The target, a matrixin family metalloprotease from Nitrososphaera sp.: MPYPWLLFFMALLGMLPFASSSAPAQVETVEFLDGVEEGASAQDSVYTIGTNGYWEAGPVLFVYVSAEQGVDQAAVASAVDLVNSSGNTTVSEWNHLLTSFEGSVPTLSVTQDASQANIHVMLTDFEHPEGKLGKTRLYTVKGVGQVVSAQVEIYSASRMHSQGSLEYALAHELGHALGLSHSTDPGSIMHSVLRLEDGVVQNHVGSCEQEGLSALYVDSVVGSVKC

The starting design, a 92-residue minibinder: MARRKLESLEDFDELLRERYAGDPEKYRKAREAIAALRRGMREGARKGILSPEDLADLMYFTGLDAFVEETGLTDEEFKRLLAIVAREVAAE

In silico complex, binder last:
């Protein structure tokens, strides 16, 4: 077969579960980062975070980063560095949290080989008309909750890089790729919007992310989780 | 060069003929890559797991770097080609 990209495509399709005679084998879930909001939010005493599915793969989830033509190469390099878990960034907090659980819980790592990737990230300069900053598409095995594919699209990538917000959008979408949905905690990185105070993003990986990942990777629970 | 509408596989063949007018080998390789894309999407659709539209999205994410490099298409051209092939497969 002279086309490696076709071989990879057909191999990836072979990894997706086939539908049974009575029910579909997988479910598509789509999550967005809905935009940016200014100012402080009211505190609440009870928050939740959603969960959509979990990876059953080995100890590493490989992330491949690609970009559409015209995206600032500095933004691409930054995204790769952020996923490599180097430094002390919002993205690196995922691996800090994942390694804090007992047992074999997967961590994120960059691959230069798209055919090895579990999670595909594409940076784009598309300006979404509703102000959305990113989108994650998950395919999970119906009835089990196992994730078999994750595709992340980052909108406005060059602009967000120049403004210092790419780190947070990438962290949010990778949280979706790990199987988390949105949190009602306005300080959570999984909140539906990025919250700015005096031009500084306030969202972080915190207790909601810890509770959500624990539910997914310790208890294999899909649904809503108190945090 | 005047901007043509890319609405059919025939429009893409005209584009490739113009772009590779001086390089018949590149023209041939690009045509063969598009034929392979069509066959792969058709086979993927026969599995019944994903719609042709979803297959197009998956091919875009997984194949962008390799297909663009091999054919010389831009990513917008590749995305448009995938939409056309997905529509073709959906109609079969």
């Amino acid at each position: 077969m002279p086309y490696p990209w076709l071989l990879f495509f057909m191999a990836l399709l072979g990894m997706l579960p086939f539908a049974s005679s009575s029910a579909p084998a997988q479910v598509e879930t789509v999550e967005f980062l809905d935009g940016v909001e200014e100012g402080a939010s009211a505190q609440d005493s009870v928050y939740t975070i959603g969960t959509n599915g979990y990876w059953e793969a080995g100890p590493v989830l490989f992330v491949y980063v690609s970009a559409e033509q015209g995206v600032d190469q500095a933004a691409v390099a930054s995204a790769v560095d952020l996923v490599n878990s180097s430094g002390n960034t919002t993205v690196s907090e995922w691996n800090h949290l994942l390694t804090s659980f007992e047992g074999s819980v997967p961590t994120l790592s960059v691959t230069q080989d798209a055919s090895q990737a579990n999670i595909h990230v594409m940076l784009t300069d598309f300006e979404h008309p509703e102000g959305k900053l990113g989108k994650t598409r998950l395919y999970t095995v119906k009835g089990v909750g196992q994730v078999v594919s994750a595709q992340v699209e980052i909108y406005s990538a060059s602009r967000m890089h120049s403004q210092g917000s790419l780190e947070y959008a990438l962290a949010h979408e990778l949280g979706h790729a790990l199987g988390l949905s949105h949190s009602t905690d306005p300080g959570s990185i999984m909140h539906s919007v990025l919250r700015l105070e005096d031009g500084v993003v306030q969202n972080h990986v915190g207790s909601c992310e810890q509770e959500g990942l624990s539910a997914l990777y310790v208890d294999s629970v899909v649904g809503s989780v108190k945090c | 060069m005047a901007r043509r509408k890319l609405e059919s596989l025939e429009d893409f063949d005209e584009l490739l003929r113009e772009r590779y007018a001086g390089d018949p080998e590149k023209y041939r390789k690009a045509r063969e890559a598009i034929a392979a894309l069509r066959r792969g999407m058709r086979e993927g659709a026969r599995k019944g797991i994903l719609s042709p539209e979803d297959l197009a999205d998956l091919m875009y994410f997984t194949g962008l770097d390799a297909f663009v490099e091999e054919t010389g298409l831009t990513d917008e051209e590749f995305k448009r080609l995938l939409a056309i092939v997905a529509r073709e497969v959906a109609a079969e």

The site has two parts. A hydrophobic target helix presents Trp5, Phe8, Phe9 and Leu12, while neighboring strands and loops offer Met122 among polar residues such as Glu28, Glu68, Arg137 and Gln151. The binder's third helix spans both, helped by its second and fourth. All structures and effects on binding here are a prediction model's presumably reasonable guesses, not measurements.

## Candidate 1: p.Phe61Met

The binder's Phe61, in helix 3, rests on target Met122, Gln151, Val152 and Glu153. The predicted effect of methionine is positive, making this the parent, the design that receives further edits. Met61 keeps all but Val152, and binder Leu58 reaches Gln151. A flexible side chain may fit these strands better than a rigid ring.

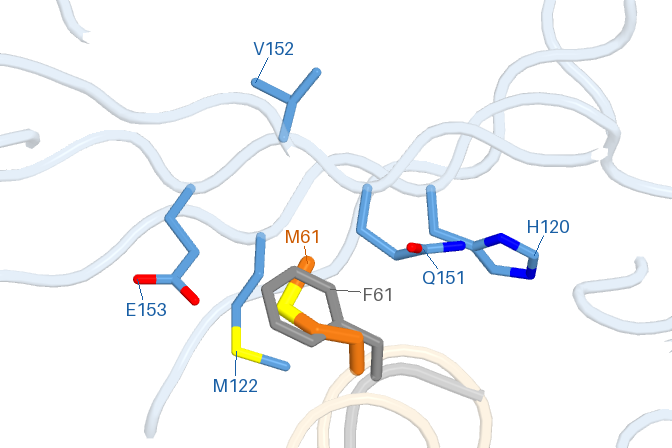
p.Phe61Met, with the old side chain gray, the new one orange, and target residues including Met122, Gln151 and Glu153 blue. Dashes in these pictures mark polar contacts in a single prediction; some don't hold up in repeat predictions, and the text doesn't count them.

## Candidate 2: p.Thr62Val

Next door, binder Thr62 touches target Phe8 and His120. Valine has a strongly negative predicted effect. It keeps both partners, so the contacts don't explain the drop, though threonine's hydroxyl may suit the polar histidine better.

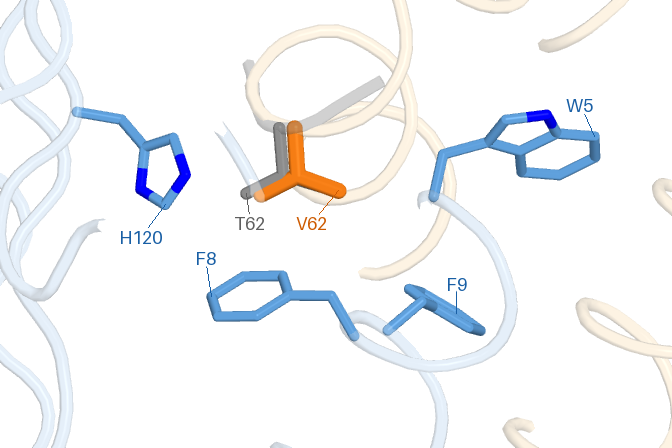
p.Thr62Val beside target Phe8 and His120.

## Candidate 3: p.Thr62Val/p.Leu64Arg

The same valine edit is paired with arginine at binder Leu64, which lies against target Met122. The predicted effect is neutral, and the parent stays. Arg64 retains Met122 and hydrogen-bonds to the backbone of target Ala67. Comparison with valine alone suggests that arginine offsets its cost, perhaps through that bond.

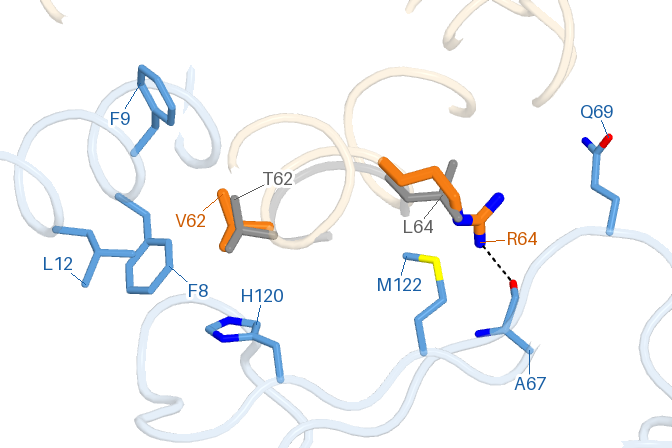
p.Thr62Val/p.Leu64Arg among target Phe8, Ala67, His120 and Met122.

## Candidate 4: p.Asp54Gln/p.Leu64Arg

In helix 3, binder Asp54 sits near the like charge of target Glu28, while Leu64 touches target Met122. Together the edits have a positive predicted effect, and both carry forward. Gln54 hydrogen-bonds to Glu28, and Arg64 again reaches target Ala67. Relief of charge repulsion plausibly contributes, but glutamine is not tested alone.

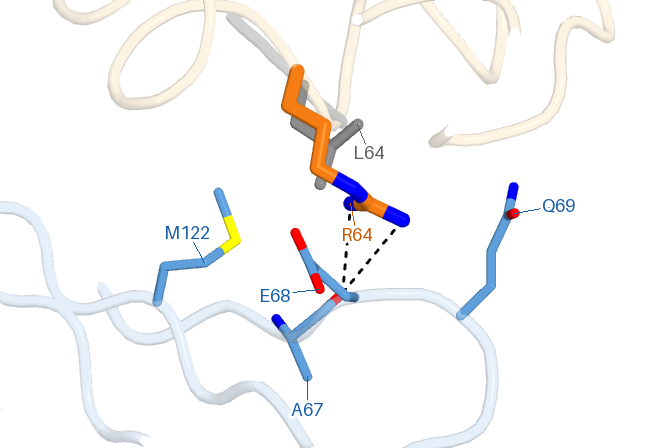
p.Leu64Arg with target Ala67, Glu68 and Met122.

## Candidate 5: p.Ala33Ser/p.Thr62Phe

Binder Ala33, in helix 2, meets target Tyr3 through packing and a backbone hydrogen bond; Thr62 contacts target Phe8 and His120. The predicted effect is strongly negative. Ser33 only grazes Tyr3, Phe62 adds target Leu12, and binder Gln54 loses target Glu28. The bulky ring may displace helix 3, although either edit could be responsible.

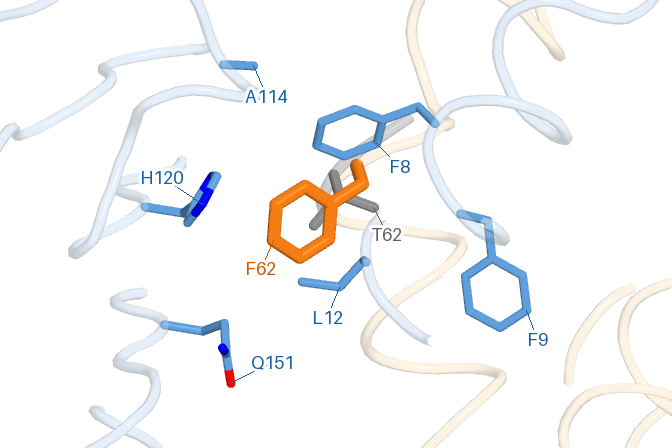
p.Thr62Phe near target Phe8, Leu12 and His120.

## Candidate 6: p.Asp57Ser

Asp57, on the binder's third helix, forms a salt bridge with target Arg137. With serine, the predicted effect is large and negative. Ser57 still hydrogen-bonds to Arg137, but binder Gln54 lets go of target Glu28. A short neutral side chain seems a poor substitute for the charge pair.

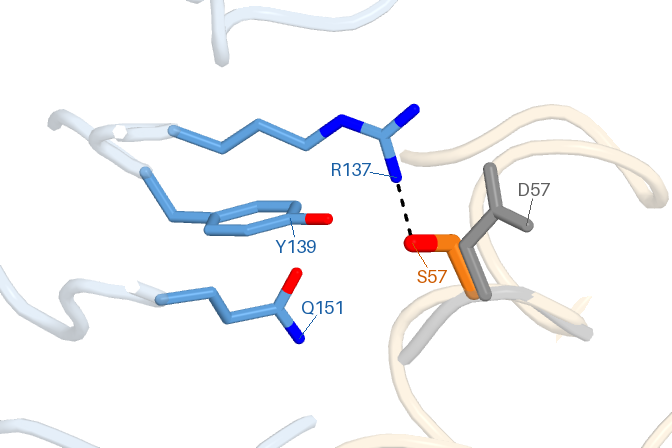
p.Asp57Ser with target Arg137, Tyr139 and Gln151.

## Candidate 7: p.Leu37Tyr

From helix 2, binder Leu37 leans on target Trp5. Tyrosine's predicted effect is sharply negative. It still touches Trp5, yet contacts vanish elsewhere, including binder Glu43 with target Met10 and binder Leu50 with target Leu16. The larger ring may nudge the binder out of position.

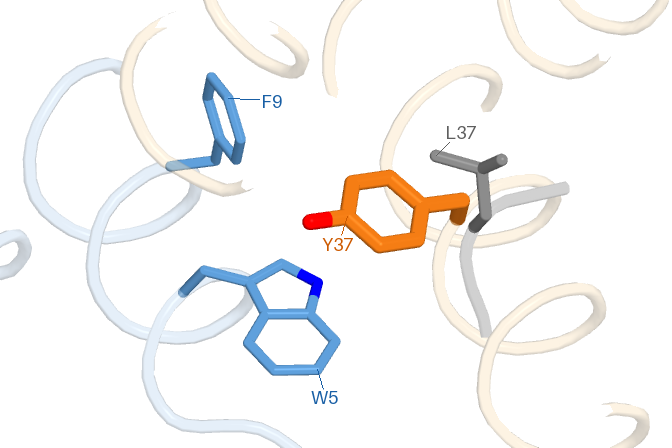
p.Leu37Tyr beside target Trp5 and Phe9.

## Candidate 8: p.Gly40Ala/p.Thr62Asn

Binder Gly40, in helix 2, skims target Leu6, Phe9 and Met10, while Thr62 meets target Phe8 and His120. The pair has a negative predicted effect. Ala40 remains marginal, and Asn62 hydrogen-bonds to target His120 and Gln151, but helix 2 loses contacts, including its hydrogen bond to target Tyr3. The new bonds may not repay those losses; neither edit can be singled out.

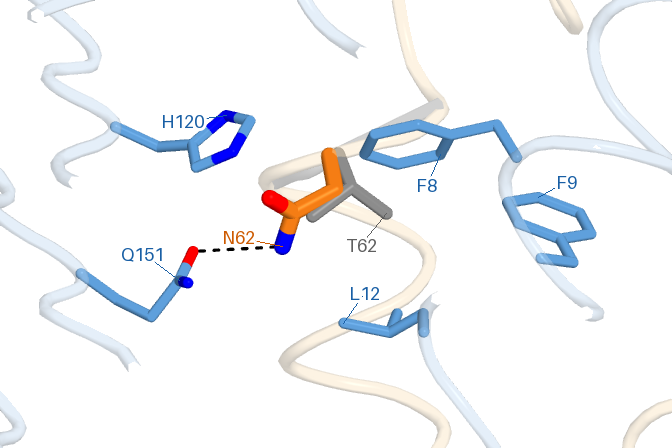
p.Thr62Asn among target Phe8, His120 and Gln151.

## Candidate 9: p.Gly44Phe/p.Tyr60Ser

Binder Gly44, in helix 2, brushes target Met10 and Leu13. Tyr60, in helix 3, hydrogen-bonds to target Glu68 and rests on Met122. The predicted effect is strongly negative. The binder cannot be placed reliably, so its new contacts are unknown. Crowding at 44, loss of the tyrosine, or both could be the cause.

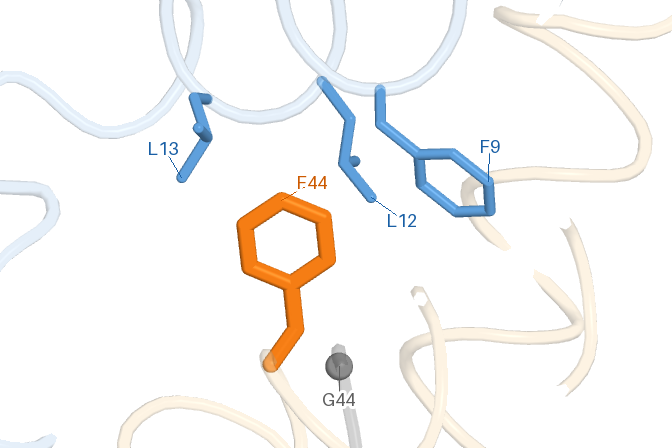
p.Gly44Phe with target Phe9, Leu12 and Leu13.

## Candidate 10: p.Leu50Ala

In the loop before helix 3, binder Leu50 nestles among target Leu13, Leu16 and Tyr139. Trimming it has a negative predicted effect. Ala50 finds no lasting partner, and binder Lys47 and Leu55 also lose Leu13. Leucine probably holds a small hydrophobic cluster together.

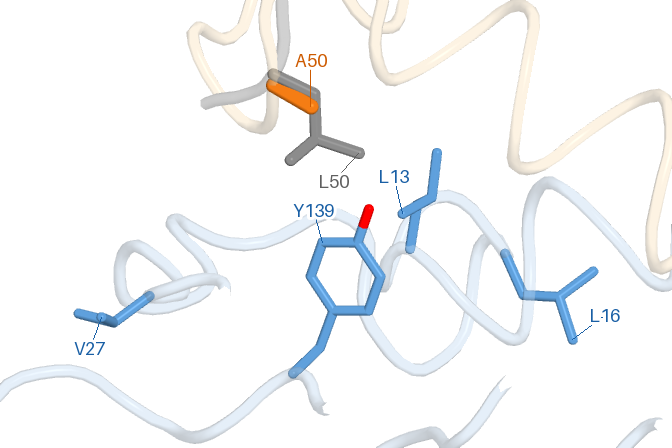
p.Leu50Ala near target Leu13, Leu16 and Tyr139.

## Candidate 11: p.Gly63Ser

Binder Gly63, within helix 3, hardly reaches target Trp5. The predicted effect of serine is positive, and this becomes the parent. Ser63 sits against the tryptophan, probably filling a small gap. Replacing a flexible glycine may also steady the helix.

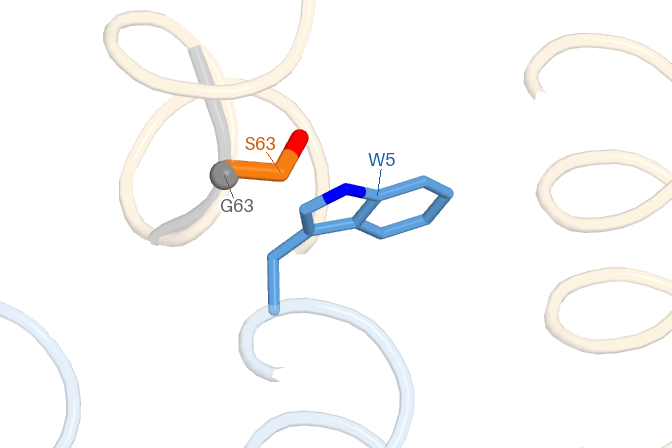
p.Gly63Ser beside target Trp5.

## Candidate 12: p.Ala33Ile

Binder Ala33 touches target Tyr3 and shares a backbone hydrogen bond with it. Isoleucine is predicted to be about neutral and is not kept. It contacts Tyr3 without that bond, and binder Glu70 loses target Tyr3 and Trp5. Binder Leu50 gains target Leu13, which may compensate.

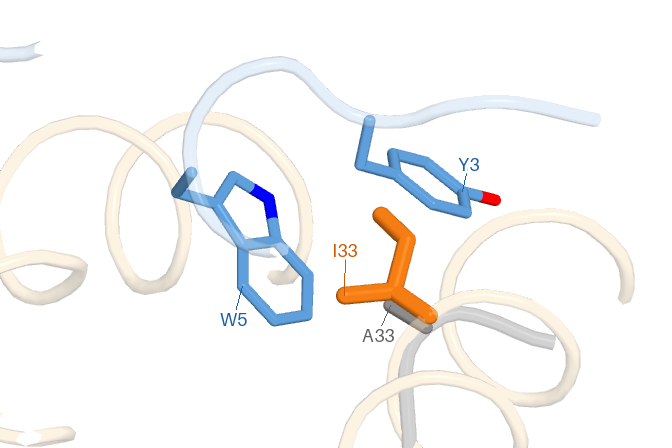
p.Ala33Ile with target Tyr3 and Trp5.

## Candidate 13: p.Met61Phe

Binder Met61 lies across target Met122, Gln151 and Glu153. Restoring phenylalanine has a strongly negative predicted effect. The ring regains target Val152, but binder Leu58 loses Gln151 and binder Asp57 loses its packing against target Arg137. As in candidate 1, methionine seems to let its neighbors settle closer.

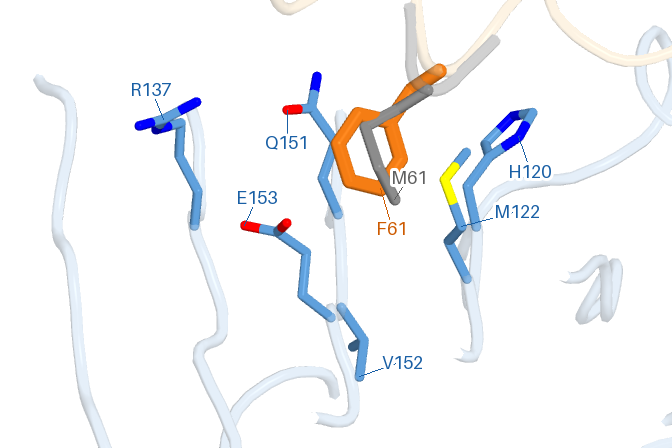
p.Met61Phe among target Met122, Gln151, Val152 and Glu153.

## Candidate 14: p.Glu70Gly

Late in helix 3, binder Glu70 touches target Tyr3 and hydrogen-bonds to Trp5. The predicted effect is negative. Glycine maintains neither contact, which likely explains the cost, and it may loosen the helix too.

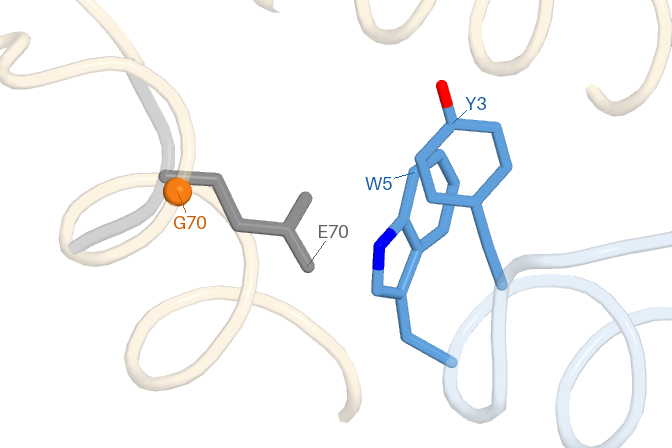
p.Glu70Gly near target Tyr3 and Trp5.

## Candidate 15: p.Glu32Ile/p.Tyr60Leu

Binder Glu32, in helix 2, makes glancing contact with target Tyr3, while Tyr60 engages target Glu68 and Met122. Replacing both has a large negative predicted effect. The modelled placement is too uncertain to reveal contacts. Leucine cannot supply tyrosine's hydrogen bond, a plausible cause, but the edit at 32 may also matter.

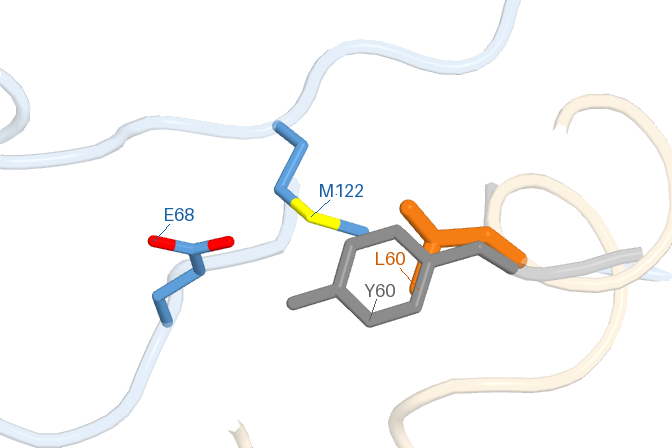
p.Tyr60Leu, overlaid on the parent's pose, with target Glu68 and Met122.

## What this target wants

The best design is candidate 11, carrying p.Asp54Gln/p.Phe61Met/p.Gly63Ser/p.Leu64Arg. Against the start, the predicted effect is strongly positive, and the interface is confidently modelled.

Its sequence: MARRKLESLEDFDELLRERYAGDPEKYRKAREAIAALRRGMREGARKGILSPEQLADLMYMTSRDAFVEETGLTDEEFKRLLAIVAREVAAE

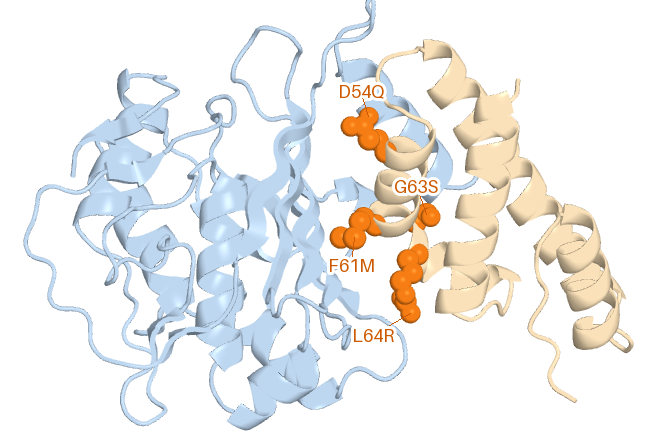
The whole complex, with the target pale blue, the binder pale orange, and side chains that differ from the start as orange spheres.

Along the target's strands and loops, the predictions favor a binder with an acid at 57 for Arg137, flexible methionine at 61, and arginine at 64 to reach Ala67's backbone. They also lean toward neutral glutamine at 54 and tyrosine at 60, although those positions change only alongside others.

Around the target's hydrophobic helix, they favor binder leucines at 37 and 50, threonine at 62, and serine at 63 and glutamate at 70 against Trp5. They disfavor aromatic bulk at 37 or 61, valine at 62, and shortening the side chains at 50, 57 or 70. An added contact appears to help most when the surrounding ones stay intact.